# Reshaping a nanobody against an McjB C-terminal domain protein

The target is an actinomycete protein containing a microcin J25-processing protein McjB C-terminal domain: MTVPAEVPVRGRELPRAVADYLRIGRAFRAGGLAAALPLLPPVDPRRPRRALRDEATAFCARAAAWQIQGLARTVAGAHLCLHESLGVCAALRGLGFDAEVVIGYPVIEHSDGSEELHAWPALGDLPLVGRGGERPLGYVELLRYPQEG

The starting binder is a nanobody: QVQLQESGGGLVQAGGSLRLSCAASGRTSSIYEIGWFRKAPGKEREFVAAIFLPSGPTYYADSVKGRFAFSRDNAKNTVYLQMNSLKPEDTAVYYCVADGRFYDSLGVPIAVFYWGQGTQVTVSS

Computed backbone of the complex, before any changes:
């Protein structure tokens, strides 16, 4: 019987992941999306994933995203959806998950008149943050980053 | 701190159905989602399906969409995976997994995985 993974992010990987989050967040604040996108780490297929990540890829990614976002918010406060999506995406890509930032366009006019774009980090079709992996109702995907994937 | 009890596996012919159950006990308030993963001999473990708690959406791997359905018993902390139109490639040990999340005494966010022992599903051709 294989012993399953007990935690989504190991020891020293956690501070590094939070640092990746904070670094891309600072770039986004300073120069917007154009400054931030080059900082998304590539996912190197030769780089070892955690020994048990493949068995729990989706679960590990969501749990890691929650933990990393929680730590980053403790250190630097909460930010808007695009900022935090870039942070989570950068952190998880540094850990070896093929995470992407999804940008959504509203197709339902909200009662407050909002028509702003929304962003969320995702692994394929699975949102990585929010309660229950909340994909906002009334949004359609416009694009993803990085676009090589 | 959380225990998972799986049941419902077995042997079935191709085209048949099985229903897997995963009953959670202990500190279930810390569970954010429950999922099913499977491991076939000679293959890597793969995601099958997940449900966000308490009432969130379900997600399925592409290989099982339209054939498998996740459901929940609101009274029992139990989730189910209804597996229909089973194929030989669905043969695997199926594991229930819970994603536990809490803050420690210092306020540090901690995430922990709880795994069941697995239940064998065998689909004969």
């Amino acid at each position: 019987m294989t012993v399953p993974a007990e935690v989504p992010v190991r020891g020293r990987e956690l501070p590094r992941a939070v640092a990746d989050y904070l670094r891309i967040g600072r770039a986004f604040r300073a120069g917007g999306l154009a400054a931030a996108l080059p900082l998304l780490p590539p996912v190197d297929p030769r780089r070892p994933r955690r020994a048990l990540r493949d068995e729990a890829t989706a679960f590990c990614a969501r749990a890691a995203a929650w933990q990393i976002q929680g730590l980053a918010r403790t250190v630097a406060g909460a930010h808007l959806c695009l900022h935090e999506s870039l942070g989570v995406c950068a952190a998880l890509r540094g850990l070896g998950f093929d995470a992407e930032v999804v940008i959504g366009y509203p197709v339902i006019e909200h009662s407050d008149g909002s028509e702003e774009l929304h962003a969320w980090p995702a692994l394929g079709d699975l949102p990585l943050v929010g309660r229950g992996g909340e994909r906002p109702l009334g949004y359609v995907e416009l694009l993803r980053y990085p676009q090589e994937g | 701190q959380v225990q998972l009890q799986e049941s419902g596996g077995g042997l079935v012919q191709a085209g048949g159905s099985l229903r897997l159950s995963c009953a959670a006990s202990g500190r279930t308030s810390s569970i954010y989602e429950i999922g099913w993963f499977r491991k076939a001999p000679g293959k890597e473990r793969e995601f099958v399906a997940a449900i966000f708690l308490p009432s969130g959406p379900t997600y399925y791997a592409d290989s099982v969409k339209g054939r498998f359905a996740f459901s929940r018993d609101n009274a029992k902390n139990t989730v189910y995976l209804q597996m229909n139109s089973l194929k030989p490639e669905d043969t695997a040990v199926y594991y229930c997994v819970a994603d536990g999340r809490f803050y420690d005494s210092l306020g540090v966010p901690i995430a922990v995985f709880y795994w069941g022992q697995g239940t064998q599903v065998t689909v004969s051709s």

Numbering runs sequentially along each chain, without an antibody scheme. Every structure and outcome here is computed rather than measured.

The site centers on a target helix bearing Phe59, Arg62, Ala63 and Trp66, flanked by the target's N-terminal stretch and a loop around Gly132. The binder's CDR3 lies along the helix and reaches the N-terminal stretch, CDR2 meets the loop, and Glu33 in CDR1 forms a salt bridge with target Arg62.

Each trial alters the current lead, initially the starting binder. Swapped residues always belong to the binder, and the partners they touch to the target.

## Histidine in place of Phe52, tryptophan in place of Pro109

Phe52 rests against Arg62, Gly132 and Gly133. Pro109 sits on Trp66, Gly70 and Leu71, its backbone hydrogen-bonded to Gln67. How do different rings fare?

The pair is predicted to be strongly deleterious, and no reliable complex emerges. Tryptophan may be too bulky for proline's niche, though either swap could be responsible.

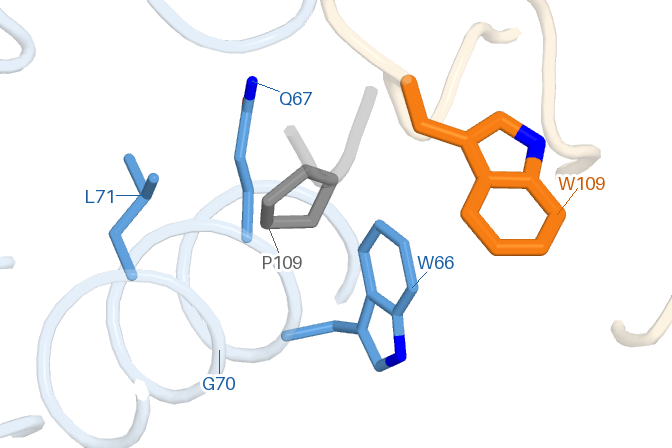
Tryptophan 109 overlaid on the lead's pose by target Trp66, Gln67, Gly70 and Leu71, with the old side chain gray, the new orange and the target blue. Here and below, any dashes link polar atoms that lie close in one sampled model; only those that persist from model to model count as bonds in the text.

## Serine in place of Tyr32, valine in place of Ile34, aspartate in place of Gly35

In CDR1, Tyr32 grazes Trp66, while Ile34 and Gly35 brush Phe59. What happens when all three change?

The variant scores far below the lead, with its placement uncertain. Burying aspartate's charge near Phe59 is one possible cost.

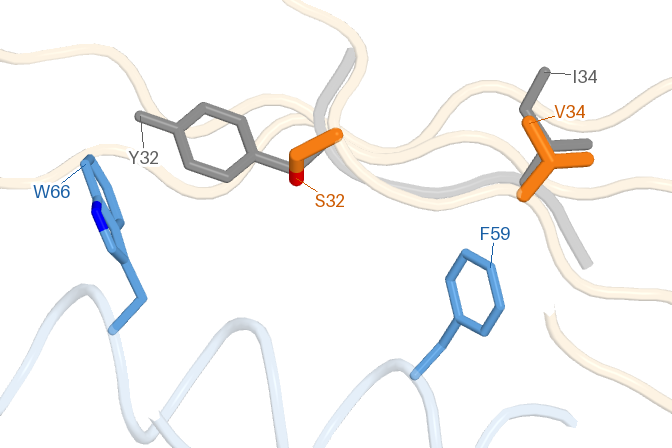
Serine 32 and valine 34 overlaid on the lead's pose, with target Phe59 and Trp66.

## Glutamine in place of Val97, leucine in place of Ala111, tyrosine in place of Phe113

Val97 touches Phe59, and Ala111 meets Pro8, Ala63 and Trp66. Phe113 nestles among Pro8, Phe59, Cys60 and Ala63, pairing backbones with Glu6. What do larger side chains do here?

They are predicted to impair binding severely, and the complex cannot be modelled with confidence. Added bulk and polarity may both disturb this nonpolar patch.

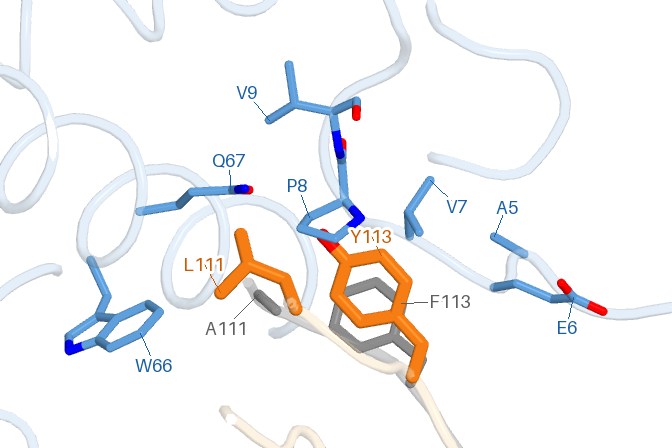
Tyrosine 113 and leucine 111 overlaid on the lead's pose, near target Glu6, Pro8 and Trp66.

## Glutamate in place of Pro54, leucine in place of Tyr59, alanine in place of Asp99

Pro54 has no steady partner, Tyr59 touches Leu126 and hydrogen-bonds to Gly133's backbone, and Asp99 lies against Phe59. How does this combination compare?

The modelled interaction gets stronger, and all three swaps carry forward. Glu54 finds no steady partner, Leu59 only skims Arg62, and Ala99 stays on Phe59. Binder Glu44 gains a salt bridge with target Arg49, while binder Ala111 leaves Trp66. Removing a charge beside Phe59 plausibly helps, but no swap is tested alone.

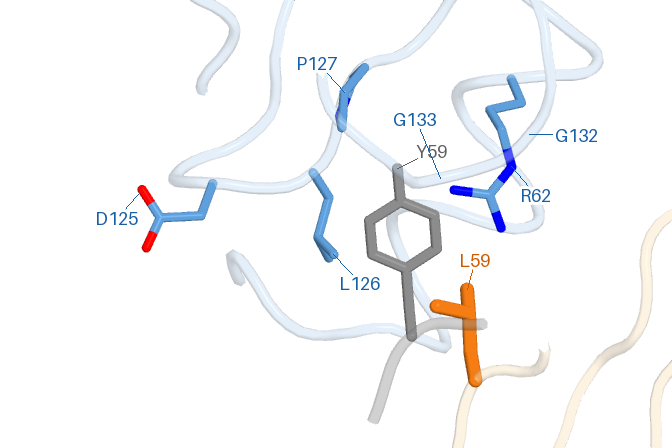
Leucine 59 near target Arg62, Leu126 and Gly133.

## Asparagine in place of Pro109

What does a polar residue do in proline's seat on Trp66, Gly70 and Leu71?

It makes a much poorer predicted binder. Asn109 touches Trp66 and Gly70 and hydrogen-bonds to Trp66's backbone, but loses the Gln67 bond and cedes Leu71 to binder Val108. Proline's compact, rigid ring probably both fits the helix and shapes CDR3.

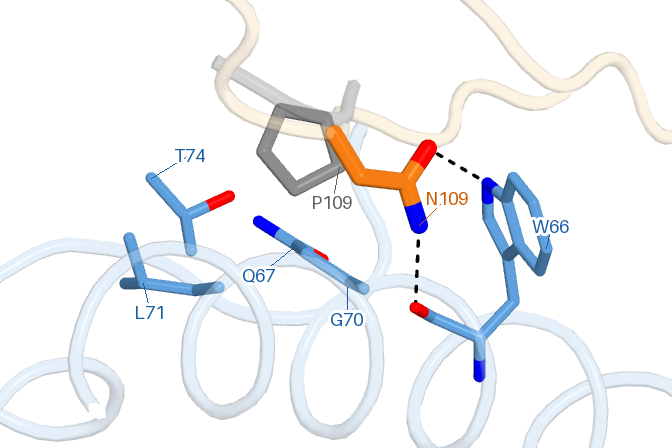
Asparagine 109 beside target Trp66, Gln67, Gly70 and Leu71.

## Leucine in place of Ala99, isoleucine in place of Val108

Ala99 contacts Phe59, and Val108 grazes Leu71. What comes of enlarging both?

Predicted binding falls sharply. Ile108 still only grazes Leu71, but Leu99 meets Ala63 instead of Phe59, and binder Phe37 also loses Phe59. This suggests crowding at position 99.

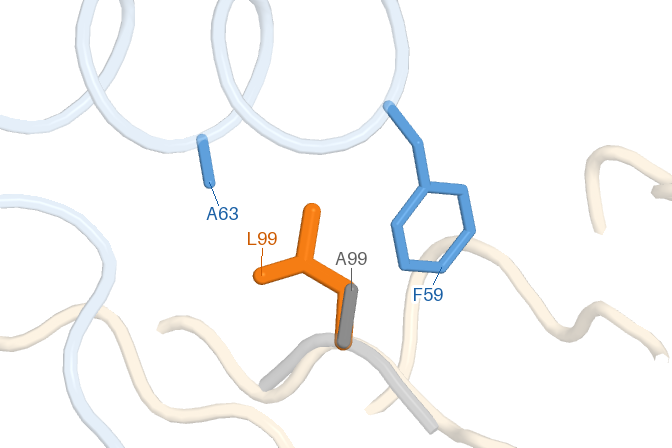
Leucine 99 with target Phe59 and Ala63.

## Glutamate in place of Tyr32, valine in place of Leu59

In the current lead, Tyr32 hydrogen-bonds to Ala63's backbone, and Leu59 skims Arg62. How do an acid and a shorter branch perform?

Together they score far below the lead and yield no dependable pose. A charged glutamate cannot donate tyrosine's hydrogen bond, which may contribute.

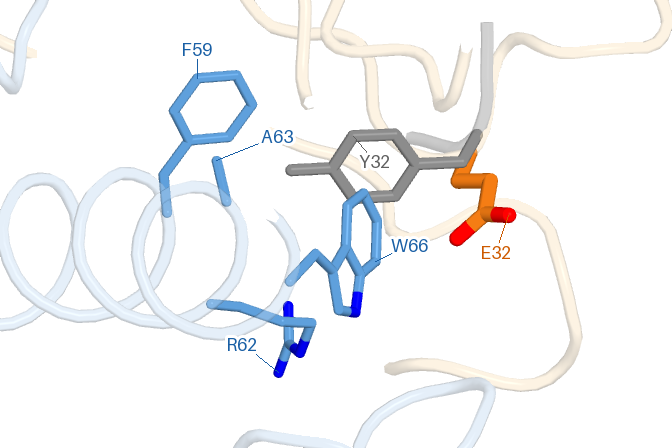
Glutamate 32 near target Phe59, Arg62, Ala63 and Trp66.

## Glutamine in place of Phe52

Phe52 covers Arg62, Gly132 and Gly133. What follows when an amide replaces its ring?

The swap is predicted to be neutral and is not kept. Gln52 touches Gly132 and hydrogen-bonds to its backbone, perhaps offsetting the lost packing.

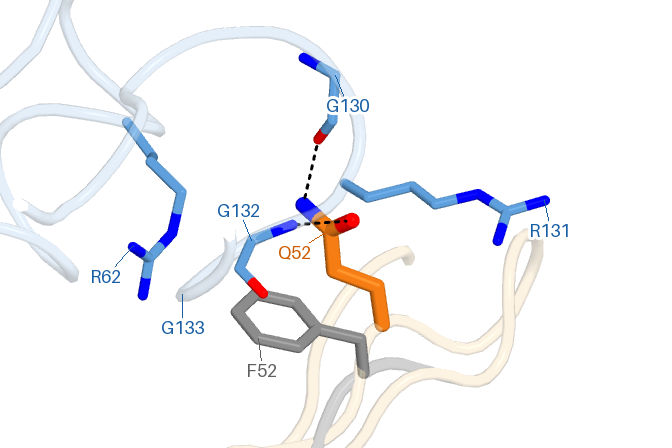
Glutamine 52 with target Arg62, Gly132 and Gly133.

## Serine in place of Gly107, valine in place of Pro109

Gly107 brushes Thr74, just beyond Pro109's seat around Gly70. How do two modest side chains fare?

The modelled interaction gets weaker. Ser107 makes a backbone hydrogen bond with Thr74, but Val109 retains only Gly70. Binder Tyr32 replaces binder Tyr103 against Trp66. Nonpolar character alone apparently does not reproduce proline's fit, although serine may share the blame.

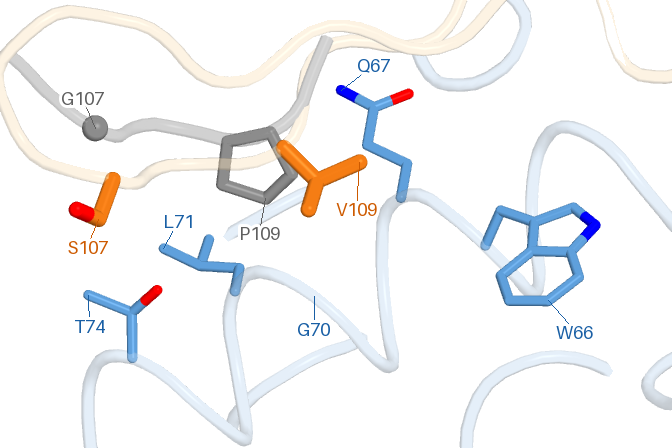
Valine 109 and serine 107 along target Trp66, Gly70 and Thr74.

## Asparagine in place of Tyr32, lysine in place of Pro109

Tyr32 bonds to Ala63's backbone, and Pro109 lies farther along that helix by Gly70. What is the effect of changing both?

It is predicted to be highly deleterious, leaving no trustworthy pose. Asparagine may lack the reach, and flexible, charged lysine seems ill suited to proline's niche.

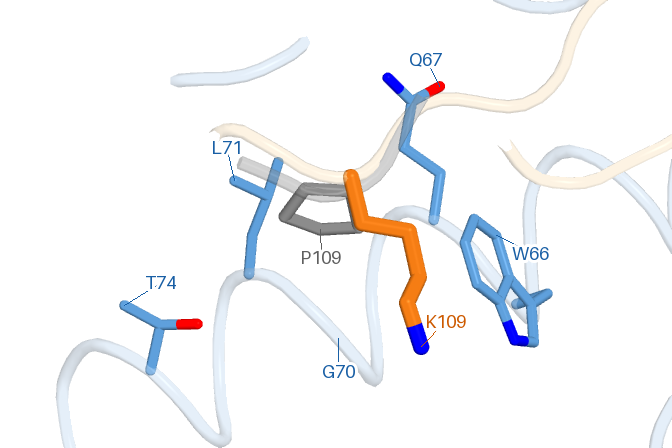
Lysine 109 overlaid on the lead's pose, by target Trp66, Gly70 and Leu71.

## Tyrosine in place of Phe102, tryptophan in place of Phe113

Phe102 grazes Trp66, while Phe113 contacts Glu6, Pro8, Phe59, Cys60 and Ala63. How do larger aromatics compare?

They are predicted to impair binding. Tyr102 remains peripheral, whereas Trp113 loses Ala63 and Glu6, backbone bond included. The wider ring probably fits the pocket less well.

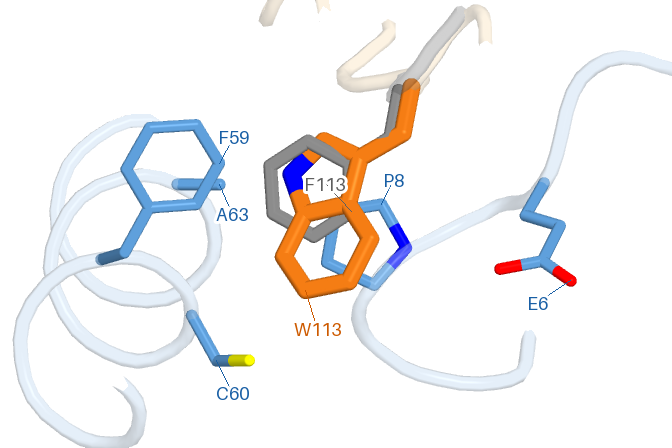
Tryptophan 113 among target Glu6, Pro8, Phe59, Cys60 and Ala63.

## Leucine in place of Phe52 and of Phe102

Phe52 lies on Arg62, Gly132 and Gly133, and Phe102 at the edge of Trp66. What happens without these rings?

The variant scores about level with the lead, which stays. Leu52 keeps only Gly132, Leu102 still grazes Trp66, and binder Ala111 regains Trp66. Neither ring looks essential.

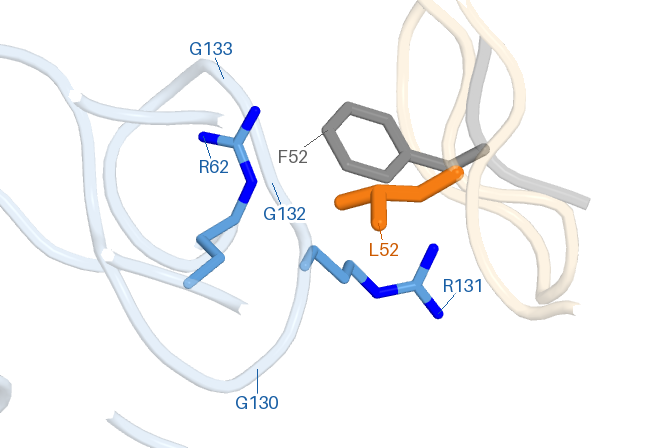
Leucine 52 near target Arg62, Gly132 and Gly133.

## Methionine in place of Tyr32

Tyr32 hydrogen-bonds to Ala63's backbone. What does a flexible, nonpolar chain do there?

The modelled interaction gets much weaker. Met32 touches Ala63 without the bond, and the pose shifts: binder Phe37 leaves Phe59, and binder Phe52 leaves Gly132 and Gly133. Tyrosine seems to help position the whole nanobody.

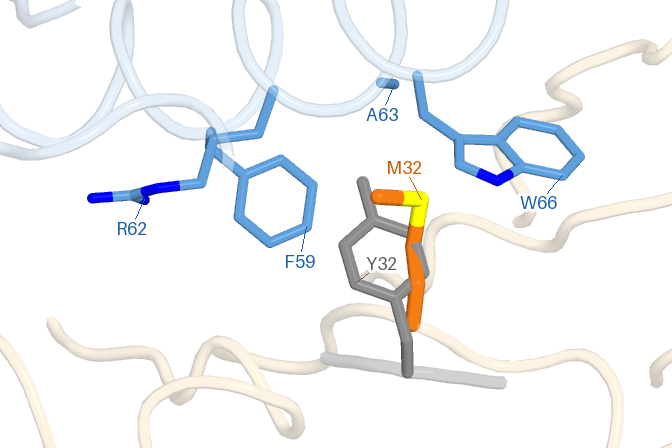
Methionine 32 with target Phe59, Arg62, Ala63 and Trp66.

## Valine in place of Gly35, isoleucine in place of Gly107

These glycines lightly touch Phe59 and Thr74, respectively. How do branched side chains affect things?

The result is a far poorer predicted binder with no credible pose. Either position may need glycine's small size or backbone freedom.

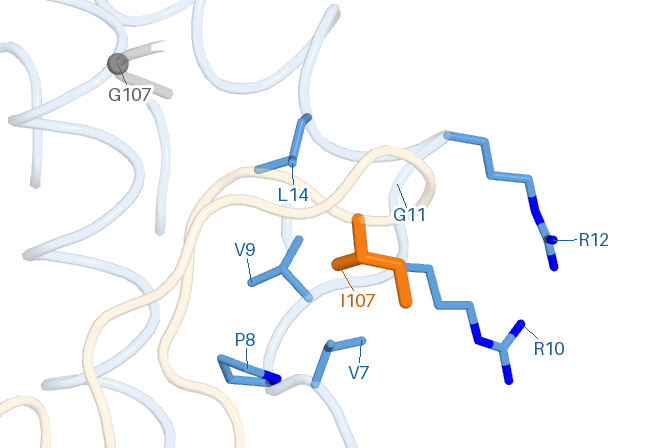
Isoleucine 107 overlaid on the lead's pose, with target Val7 through Arg12 and Leu14.

## Tyrosine in place of Ser55 and of Val97, proline in place of Ala111

Ser55 brushes Arg131, Val97 meets Phe59, and Ala111 rests on Ala63. What do three new rings bring?

Predicted binding drops steeply, and the docking becomes uncertain. Tyr97 could crowd Phe59, or Pro111 could distort CDR3.

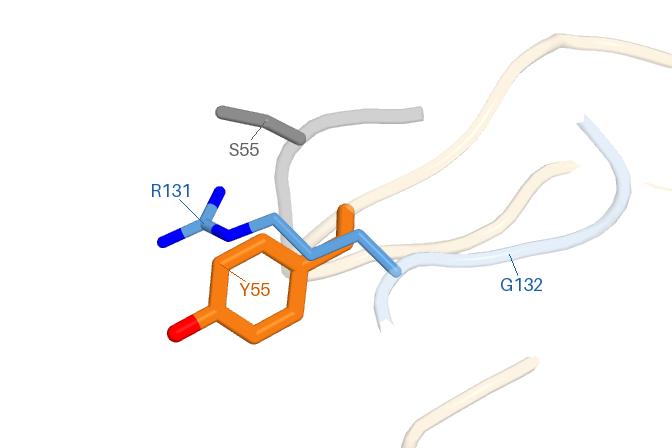
Tyrosine 55 overlaid on the lead's pose, by target Arg131 and Gly132.

## Glutamate in place of Leu59, asparagine in place of Phe113

Leu59 skims Arg62, and Phe113 fills the pocket between Pro8 and the helix. How do polar replacements perform?

They score below the lead. Glu59 forms a salt bridge with Arg62, while Asn113 keeps the Glu6 backbone bond but packs only against Phe59. The lost nonpolar contact probably outweighs the new charge pair.

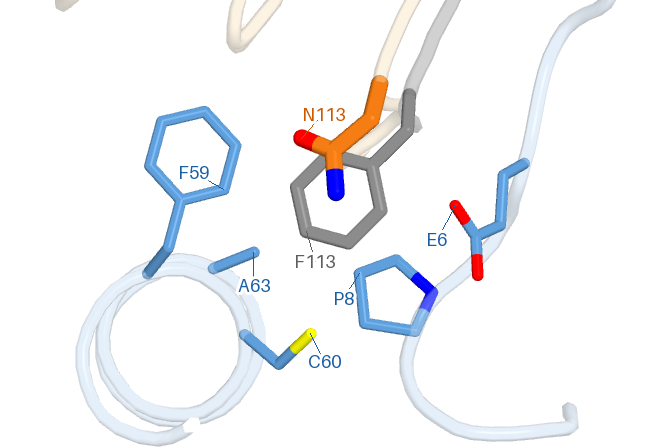
Asparagine 113 with target Glu6, Pro8, Phe59, Cys60 and Ala63.

## Valine in place of Ile34, tyrosine in place of Pro57

Ile34 brushes Phe59, and Pro57 grazes Glu134. What comes of shrinking one and enlarging the other?

The pair is predicted to improve binding and joins the lead. Val34 stays marginal, while Tyr57 lies against Gly133 and Glu134. A flat ring suits a glycine's exposed backbone, making tyrosine the likelier contributor, though it is not tested alone.

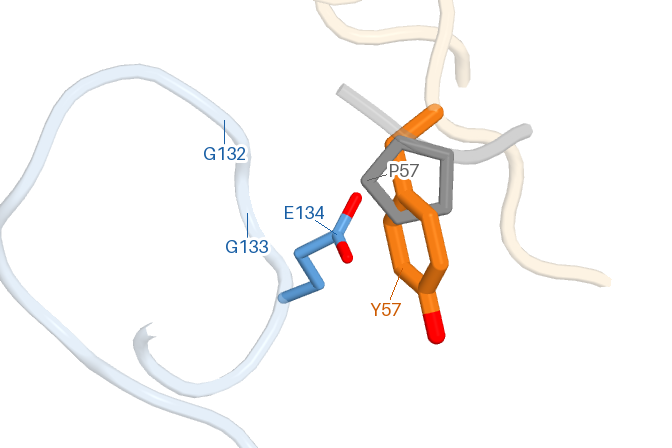
Tyrosine 57 beside target Gly132, Gly133 and Glu134.

## Valine in place of Gly100

Gly100 in CDR3 has no steady target partner. What does a side chain change here?

The swap is predicted to be beneficial and is kept. Val100 has no steady partner either, so contacts do not explain the gain. It may restrain the loop.

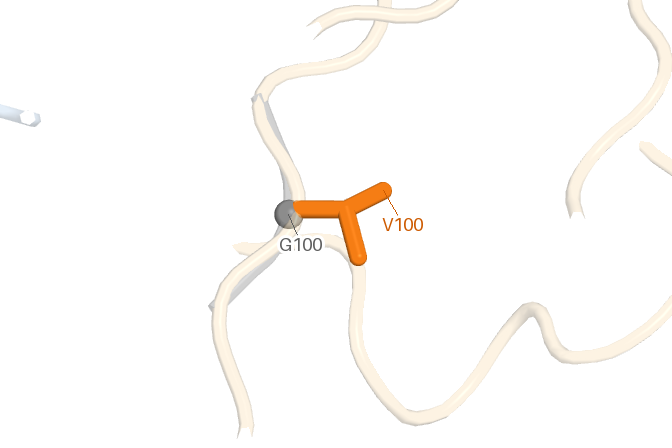
Valine 100, with no target residue close enough to draw.

## The resulting nanobody

The best design carries Val34, Glu54, Tyr57, Leu59, Ala99 and Val100, and scores far above the start with a confidently modelled interface. In this model, binder Glu54 reaches target Arg131, and binder Leu59 meets target Leu126.

Its sequence is: QVQLQESGGGLVQAGGSLRLSCAASGRTSSIYEVGWFRKAPGKEREFVAAIFLESGYTLYADSVKGRFAFSRDNAKNTVYLQMNSLKPEDTAVYYCVAAVRFYDSLGVPIAVFYWGQGTQVTVSS

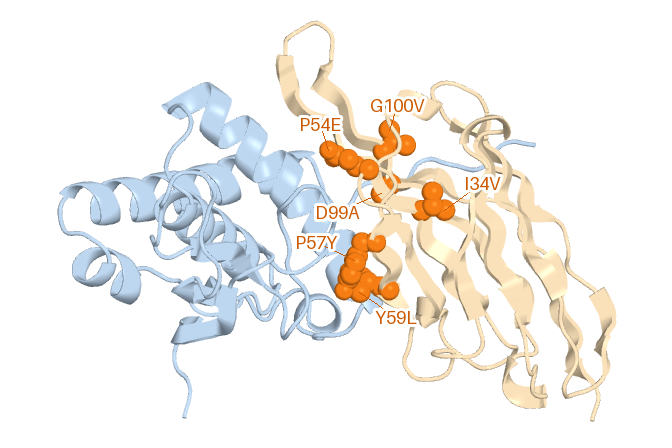
The final complex, with the target pale blue, the binder pale orange and side chains that differ from the start as orange spheres.

## What this target wants

The predictions favor a close, mostly nonpolar fit around target Phe59, supplied by binder Phe37, Val97 and a small, uncharged residue at 99. They favor tyrosine at binder position 32 to bond with target Ala63's backbone, proline at 109 against target Trp66, Gly70 and Leu71, and phenylalanine at 113 between target Pro8 and the helix. Salt bridges from binder Glu33 and Glu44 to target Arg62 and Arg49 accompany this core, though neither is tested directly.

The models allow more freedom in CDR2, accepting phenylalanine, glutamine or leucine at binder position 52 and favoring a design with tyrosine at 57. They also prefer valine to glycine at 100, away from direct contact.

They argue against replacing binder Tyr32, Pro109 or Phe113 and, more tentatively because those swaps come in groups, against adding bulk or charge at binder positions 35, 97, 99 and 111. A new hydrogen bond or salt bridge is not expected to make up for lost packing in this core.